# Fitting an antibody to a polar patch on a fructose transporter subunit

How does an antibody grip a surface made mostly of loops and polar side chains? This site on PTS fructose transporter subunit IIA, from Rhodobacterales, offers a phenylalanine and a methionine amid threonines, charged residues and exposed backbone. Water already suits those polar groups, so a binder must compensate for the water it displaces.

The target sequence: MIGIVIVGHGRLAEEYLAAIEHVMGPQKGIRAVSIAAECDRSKKQSEICDVANFVDTGTGVIVVTDMFGGSPSNLSMKACDCDNRRILYGANLPMLLKLAKSRTMSVDQALNVSMEAGKKYINCCNGSAGI

The starting antibody Fv: VH: QVQLQQSGPRLVRPSQTLSLTCAISGDSITNHDHFWSWIRQSPSRGLEWLGRTYASNPKTNKYAVSVESRITVNPDTSRNQFTLQLNSVTPEDTALYYCARATNRPDVLWLFDYWGQGTLVTVSS VL: QSALTQPASVSGSPGQSITISCTGTSSDMRSDDFLHWYQQHPDKAPKVLLYEVSKRPSGVSSRFSGSKSGNTASLTISGLQAEDQADYHCQSFIGASRLVFGGGTKLTVL

Structure prediction before any mutation:
């Protein structure tokens, strides 16, 4: 199965993982990494690489971050500097749930379906608009 | 009931290719919940994982570093079986060879839950 | 060579408890999720004994228990019986597609 590393500011990654496991049950090969405001960037980069290697079964790794261009994304680049690993930015729970259900696909296929799910469930309504 | 049945020669000369087959019953080689592996056992090295195939995505085959230059694991989906080929064997490749199924599920990962009967392969002149 | 260290042999008398250790580095032993134990009787293939440190599959006696503290996992067999005489192997997945076994422990029932 594709390994998943969720990297986010503060406790975001940990709470996303908890939400996935609440919905889907235990998820082997999905791990969370927290980025604190005052972290040693070199040590954190190495930690993300180590965690990516830890979840890697040989079928690929996707590192999921909360936003493009933030510290989680920048520190994750080295962990994905090899074949069959990708960074997926702009996490939301529909994206993560779809990704967690798609781990037996190829990395490219899993990325495509997860991005589609993340975009599809971003919308708006009014609270009385059952009509 | 899942069963793994091994076949192949028990004596191989040095420099030749060791070739073993594992036939699967009670499961499909393309089941994406499983990896299909070869493991060998010798008194000096104990159990040694050699490699695995994932027939649902065969480009992702993985091999142990110690043998990666000499090993190929090939799925045969039409016969529901997979093979080990180990090239350029030496007496140090003498071992008891097993095929085994490993779990690839969200709830349990890398558990070898079914094993073949074993094939003792001797490499000598 | 194995990355996980087990004693080569352990012995005990019927009715006693024995413990088999499996030790690795902190990176080898950082997760319970991949630490598994196999039992192998003479001339037979290994079979699952415990998975994820302490979980027993259906059909495995509650006399077999597992624990992990620091970098050492322990398999404990209580109420030792003659049929427990076998080889015991620990396994870990240590990342980057690295799967390792312990060197194996021969248990002799006296």
């Amino acid at each position: 199965m594709i390994g998943i590393v969720i990297v986010g500011h503060g406790r975001l990654a940990e709470e996303y993982l908890a939400a996935i496991e609440h919905v889907m049950g235990p998820q082997k090969g999905i791990r969370a990494v927290s980025i604190a405001a005052e972290c040693d960037r070199s040590k954190k980069q190495s930690e993300i690489c180590d965690v990516a290697n830890f979840v890697d079964t040989g079928t690929g790794v996707i590192v999921v971050t909360d936003m493009f261009g933030g510290s989680p994304s920048n520190l994750s680049m080295k962990a994905c500097d090899c074949d069959n690993r990708r960074i997926l930015y702009g996490a939301n729970l529909p994206m993560l749930l779809k990704l967690a259900k798609s781990r037996t696909m190829s990395v490219d296929q899993a990325l495509n379906v997860s991005m589609e799910a993340g975009k599809k469930y971003i919308n708006c309504c009014n609270g009385s608009a059952g009509i | 009931q899942v069963q793994l049945q091994q076949s192949g020669p028990r004596l191989v000369r040095p420099s030749q290719t060791l070739s073993l087959t594992c036939a699967i019953s009670g499961d499909s080689i393309t089941n994406h919940d499983h990896f299909w592996s070869w493991i060998r056992q010798s008194p000096s090295r104990g159990l040694e994982w050699l490699g695995r195939t994932y027939a649902s995505n065969p480009k992702t085959n993985k091999y142990a570093v110690s043998v990666e230059s000499r090993i190929t694991v090939n799925p045969d989906t039409s016969r529901n079986q997979f093979t080990l080929q180990l090239n350029s064997v030496t007496p140090e490749d003498t071992a008891l060879y097993y095929c085994a199924r490993a779990t690839n599920r969200p709830d349990v990962l890398w558990l070898f839950d079914y094993w073949g009967q074993g094939t003792l392969v001797t490499v000598s002149s | 060579q194995s990355a996980l260290t087990q004693p080569a042999s352990v012995s005990g008398s019927p009715g006693q408890s024995i413990t088999i250790s499996c030790t690795g580095t902190s990176s080898d032993m950082r997760s319970d999720d991949f630490l598994h134990w196999y039992q192998q009787h003479p001339d037979k293939a290994p079979k699952v004994l415990l998975y994820e440190v302490s979980k027993r599959p259906s059909g495995v006696s509650s006399r077999f228990s597992g624990s992990k503290s620091g970098n050492t996992a322990s398999l404990t067999i209580s109420g030792l019986q003659a049929e427990d005489q076998a080889d015991y192997h620990c396994q870990s997945f240590i990342g980057a597609s690295r799967l390792v076994f312990g060197g194996g422990t021969k248990l002799t029932v006296l």

All structures and binding outcomes here are a model's predictions, computed rather than measured. Antibody residues are labelled heavy or light and numbered sequentially along each chain. Each mutant is made from, and compared with, the best design so far, called the working design.

## Light glycine 95 to methionine

Changing light glycine 95 to methionine sharply decreases predicted affinity. The glycine only grazes target Asn53 and Phe54, and the mutant cannot be placed reliably. The loop may need glycine's small size or backbone freedom.

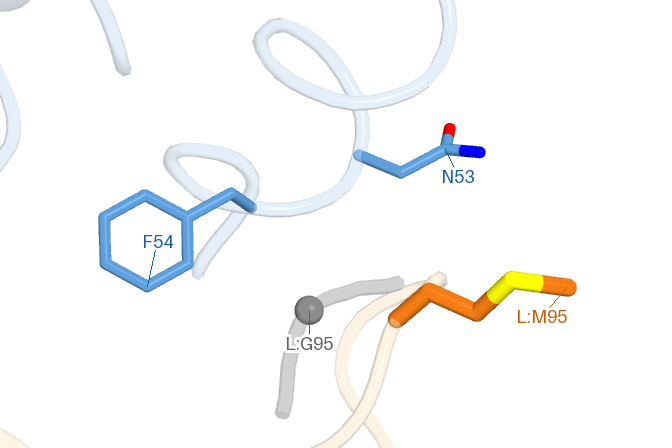
Light glycine 95 to methionine beside target Asn53 and Phe54, with the old residue gray, the new orange and the target blue. Each close-up shows one of several predicted models, with close polar atoms joined by dashes; a bond that most other predictions lack is treated as absent in the text.

## Heavy arginine 52 to serine and tyrosine 54 to histidine

With serine at heavy 52 and histidine at heavy 54, the mutant ranks far lower. Heavy Arg52 normally hydrogen-bonds to the backbone of target Thr57, while heavy Tyr54 rests against target Thr59. The shorter replacements may not reach, but no dependable complex emerges, and their effects cannot be separated.

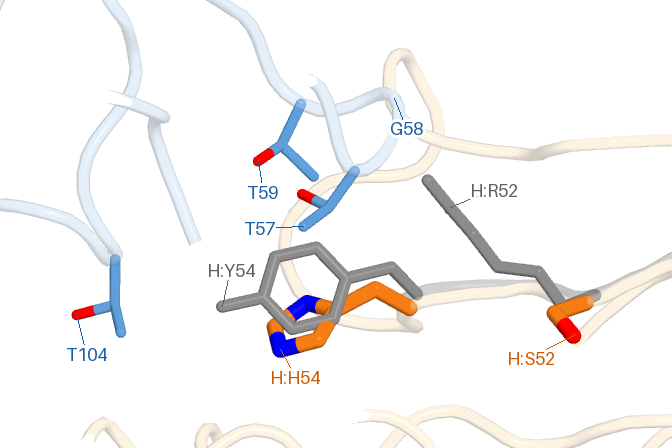
Heavy arginine 52 to serine and tyrosine 54 to histidine, overlaid on the earlier pose, with target Thr57, Gly58, Thr59 and Thr104.

## Heavy asparagine 104 to tyrosine

Tyrosine in place of heavy Asn104 is much less likely to bind, by the model. The asparagine lies against target Met1 and hydrogen-bonds to its backbone. The mutant's pose is uncertain, but a bulky ring probably cannot reproduce the small amide's geometry.

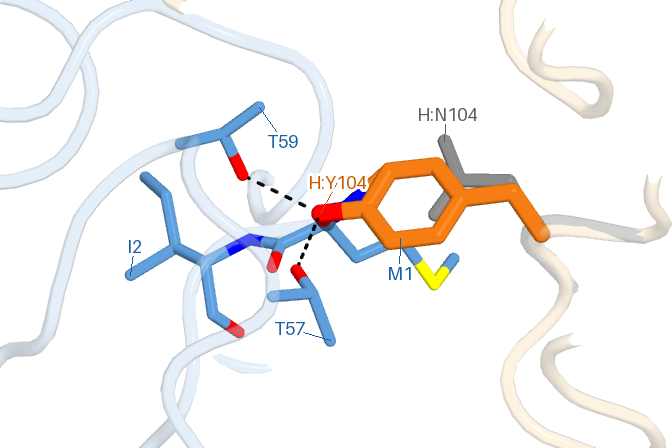
Heavy asparagine 104 to tyrosine, with target Met1, Ile2, Thr57 and Thr59.

## Heavy leucine 109 to histidine

Predicted affinity is far lower when heavy Leu109 becomes histidine. Leucine nestles against target Lys28 and Thr57, whereas the mutant has no trustworthy placement. Both target residues carry nonpolar carbons, which may suit leucine better than a flat, polar ring.

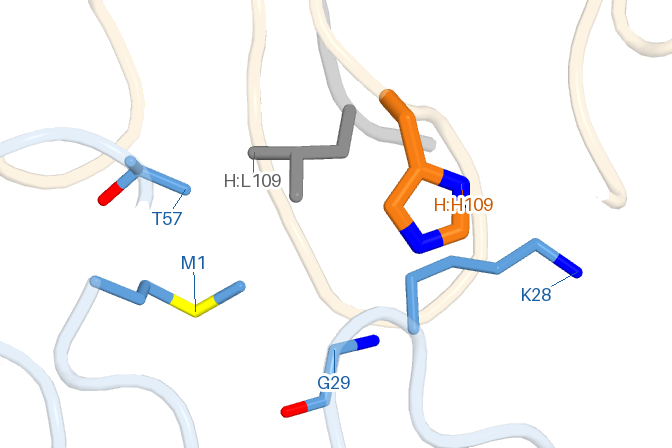
Heavy leucine 109 to histidine, overlaid on the earlier pose, with target Met1, Lys28, Gly29 and Thr57.

## Heavy asparagine 104 to tryptophan

Tryptophan at heavy 104 is predicted to destabilize the complex severely. Where asparagine holds the backbone of target Met1, this mutant settles into no clear arrangement. Together with the tyrosine result, that suggests a need for something compact and polar. The starting antibody remains the working design.

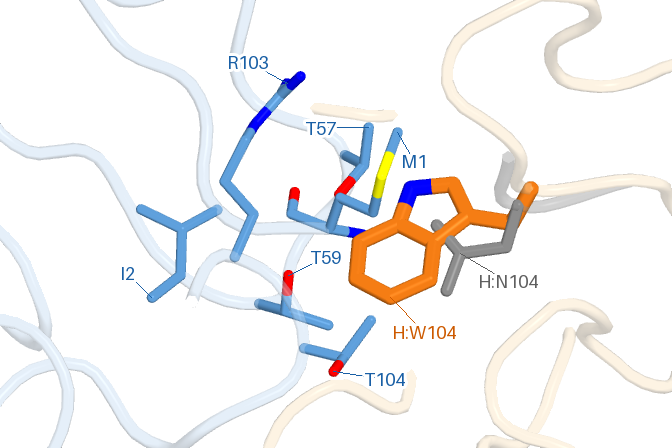
Heavy asparagine 104 to tryptophan, overlaid on the earlier pose, with target Met1, Ile2, Thr57, Thr59, Arg103 and Thr104.

## Heavy histidine 32 to proline

Changing heavy histidine 32 to proline greatly increases predicted affinity. Both residues lean on target Thr104, so the contact changes lie elsewhere. Heavy Pro106 now meets target Gln27, and heavy Leu109 reaches target Met1. Meanwhile, light Arg30 loses its hydrogen bond to the backbone of target Asp50, and light Asp33 its salt bridge to target Lys28.

Proline restricts the backbone, and may shape its loop so that the neighboring heavy loop seats better. This mutant becomes the working design.

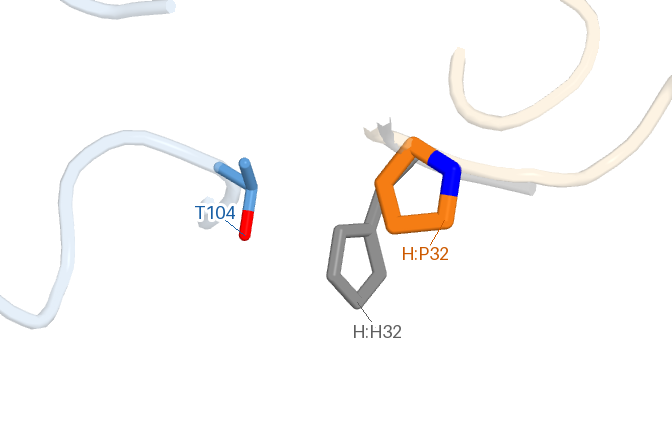
Heavy histidine 32 to proline, with target Thr104.

## Light arginine 30 to leucine and alanine 96 to serine

Leucine at light 30 together with serine at light 96 ranks lower. The arginine lies against target Phe54, but leucine finds no lasting contact. Serine keeps alanine's backbone hydrogen bond with target Asn53. Elsewhere, heavy Leu109 leaves target Thr57 and light Asp33 regains its salt bridge. Lost packing is a plausible cause, though neither substitution is tested alone.

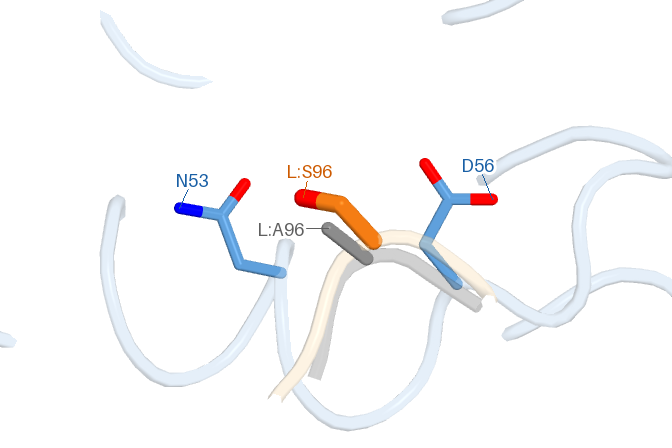
Light alanine 96 to serine, with target Asn53 and Asp56.

## Heavy arginine 105 to lysine

Predicted affinity decreases when heavy Arg105 becomes lysine. Arginine brushes target Met1 and Lys28, and lysine only Met1. Heavy Pro106 loses target Gln27, while the salt bridge from light Asp33 to target Lys28 returns. Positive charge alone seems insufficient, so arginine's shape may help support the loop.

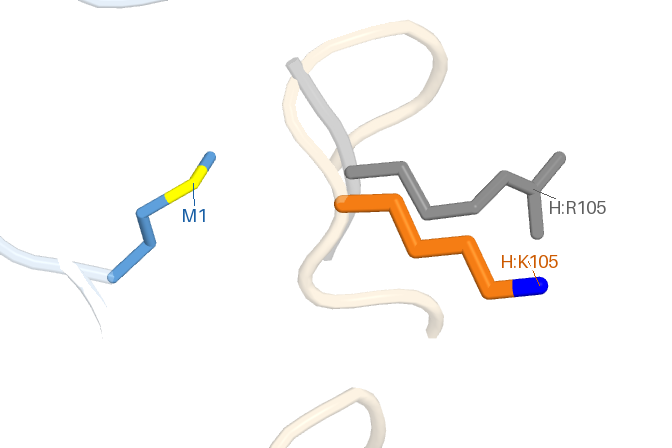
Heavy arginine 105 to lysine, with target Met1.

## Light phenylalanine 34 to tyrosine and serine 97 to glycine

With tyrosine at light 34 and glycine at light 97, predicted affinity is higher. Tyrosine preserves the ring contact with target Phe54. Glycine keeps the backbone-to-backbone hydrogen bond with target Asp56, but gives up serine's side-chain bonds to the backbone of target Asp56, Thr57 and Gly58, and its packing against Thr57.

These contacts do not explain the gain, and neither substitution can be credited separately. Both enter the working design.

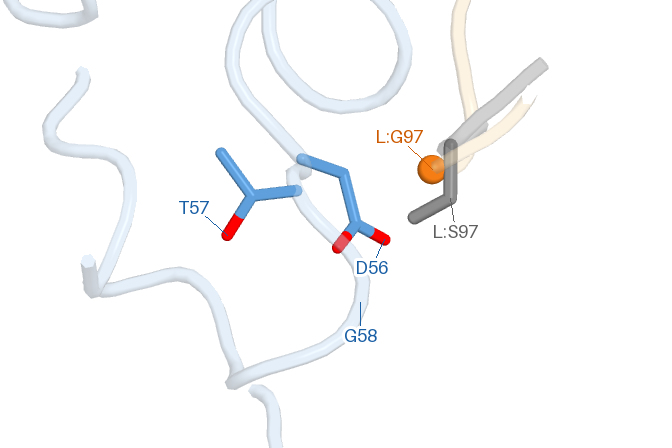
Light serine 97 to glycine, with target Asp56, Thr57 and Gly58.

## Heavy arginine 52 to aspartate and threonine 60 to glycine

Aspartate at heavy 52 plus glycine at heavy 60 is predicted to destabilize the complex greatly. Arginine's hydrogen bond to the backbone of target Thr57 disappears, and threonine's packing against target Thr59 gives way to a faint contact with Gly58. Heavy Pro106, Asp107 and Leu109 also lose contacts with target Gln27, Lys28 and Met1, respectively.

Like the earlier serine, aspartate lacks arginine's reach as a hydrogen bond donor. That may matter, although each comes with another substitution.

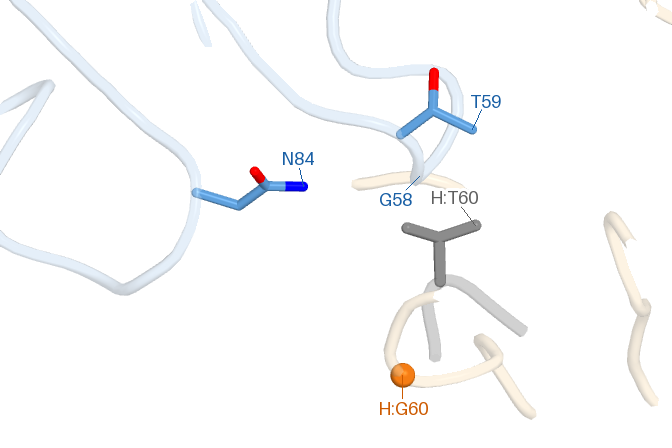
Heavy threonine 60 to glycine, with target Gly58, Thr59 and Asn84.

## Heavy leucine 109 to tyrosine

The mutant with tyrosine at heavy 109 ranks far lower. Tyrosine retains leucine's packing against target Met1, Lys28 and Thr57, and even adds a hydrogen bond to the Met1 backbone. However, heavy Pro106 loses target Gln27. The contacts hardly account for so large a drop; perhaps a rigid ring, whether tyrosine or histidine, strains the loop.

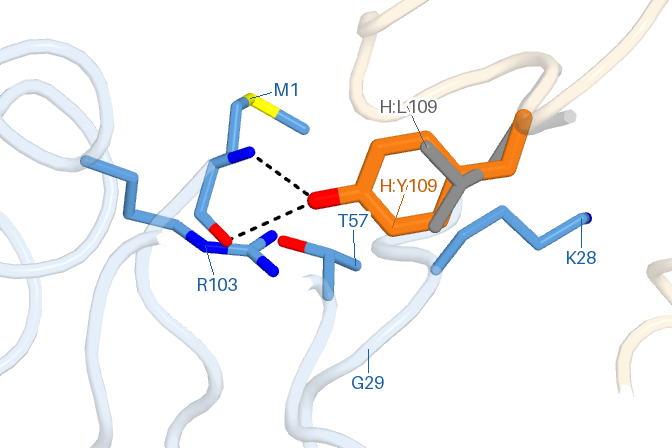
Heavy leucine 109 to tyrosine, with target Met1, Lys28, Gly29, Thr57 and Arg103.

## Light arginine 30 to glutamine and glycine 95 to histidine

Glutamine at light 30 and histidine at light 95 make the antibody less likely to bind, by the model. In the current working design, light Arg30 forms a salt bridge with target Asp50 and touches Phe54. Neutral glutamine keeps only the latter contact. Histidine, like glycine, skims target Asn53 and Asp56, but no longer Phe54, while light Glu52 gains packing against target Lys28. Either the lost charge or the lost glycine could be responsible.

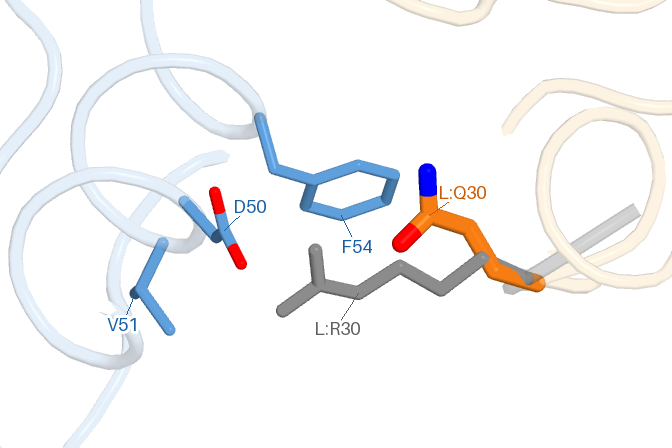
Light arginine 30 to glutamine, with target Asp50, Val51 and Phe54.

## Heavy arginine 105 to tyrosine

Predicted affinity decreases steeply with tyrosine at heavy 105. Arginine makes only glancing contact with target Met1 and Lys28, yet the mutant has no reliable pose. As with lysine, the result suggests a role in loop structure that target contacts do not reveal.

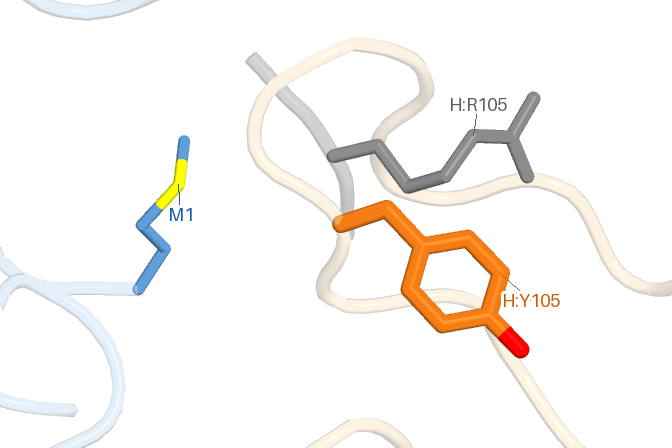
Heavy arginine 105 to tyrosine, with target Met1.

## Light alanine 96 to arginine

Changing light alanine 96 to arginine is predicted to stabilize the complex. The backbone hydrogen bond with target Asn53 persists, joined by a backbone bond with target Asp56 and packing against Asn53. No salt bridge appears, so arginine's long side chain may matter more than its charge. The substitution is carried forward.

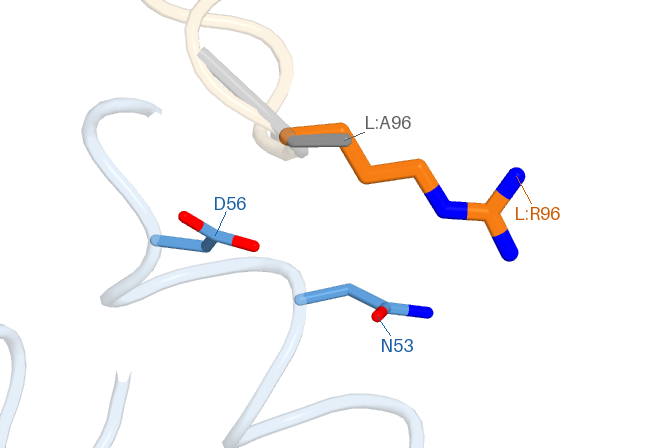
Light alanine 96 to arginine, with target Asn53 and Asp56.

## The resulting design

The best design combines heavy Pro32 with light Tyr34, Arg96 and Gly97. It ranks far higher than the start, and its interface is confidently predicted. In this complex, light Tyr34 also hydrogen-bonds to the backbone of target Gly29.

Its sequence: VH: QVQLQQSGPRLVRPSQTLSLTCAISGDSITNPDHFWSWIRQSPSRGLEWLGRTYASNPKTNKYAVSVESRITVNPDTSRNQFTLQLNSVTPEDTALYYCARATNRPDVLWLFDYWGQGTLVTVSS VL: QSALTQPASVSGSPGQSITISCTGTSSDMRSDDYLHWYQQHPDKAPKVLLYEVSKRPSGVSSRFSGSKSGNTASLTISGLQAEDQADYHCQSFIGRGRLVFGGGTKLTVL

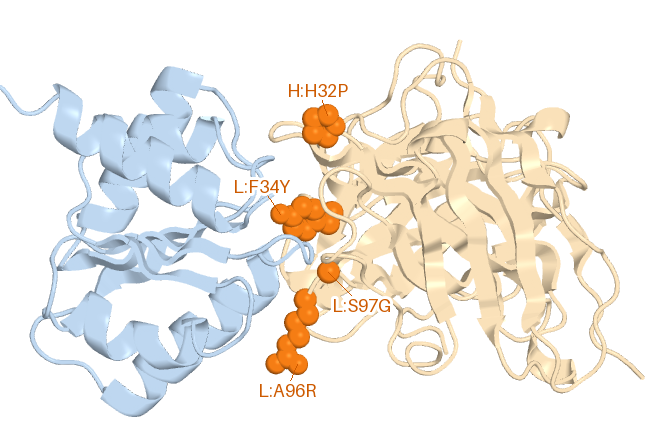
The whole complex, with the target pale blue, the antibody pale orange and side chains that differ from the start as orange spheres.

## What this target wants

The predictions favor hydrogen bonds to the target's exposed backbone, supported by closely fitted packing. Around target Met1 and Lys28, that means a compact amide at heavy 104, a branched aliphatic side chain at heavy 109 and arginine at heavy 105. Heavy Pro106 and a salt bridge from light Glu52 complete this patch, though neither is varied. Beside target Thr104, proline is strongly preferred to histidine at heavy 32.

Along target Thr57 to Thr59, the favored designs keep a long hydrogen bond donor at heavy 52, with packing from heavy Phe35, Tyr54, Thr60 and Trp110. Target Phe54 is met by light Arg30 and aromatic rings at light 34 and 93, while light Arg96 and Gly97 pair with the backbone nearby.

The predictions argue against aromatic rings at heavy 104, 105 and 109, and against bulk at light 95. They also caution against judging a substitution by its contacts alone, since a mutant can gain a hydrogen bond or salt bridge and still rank lower.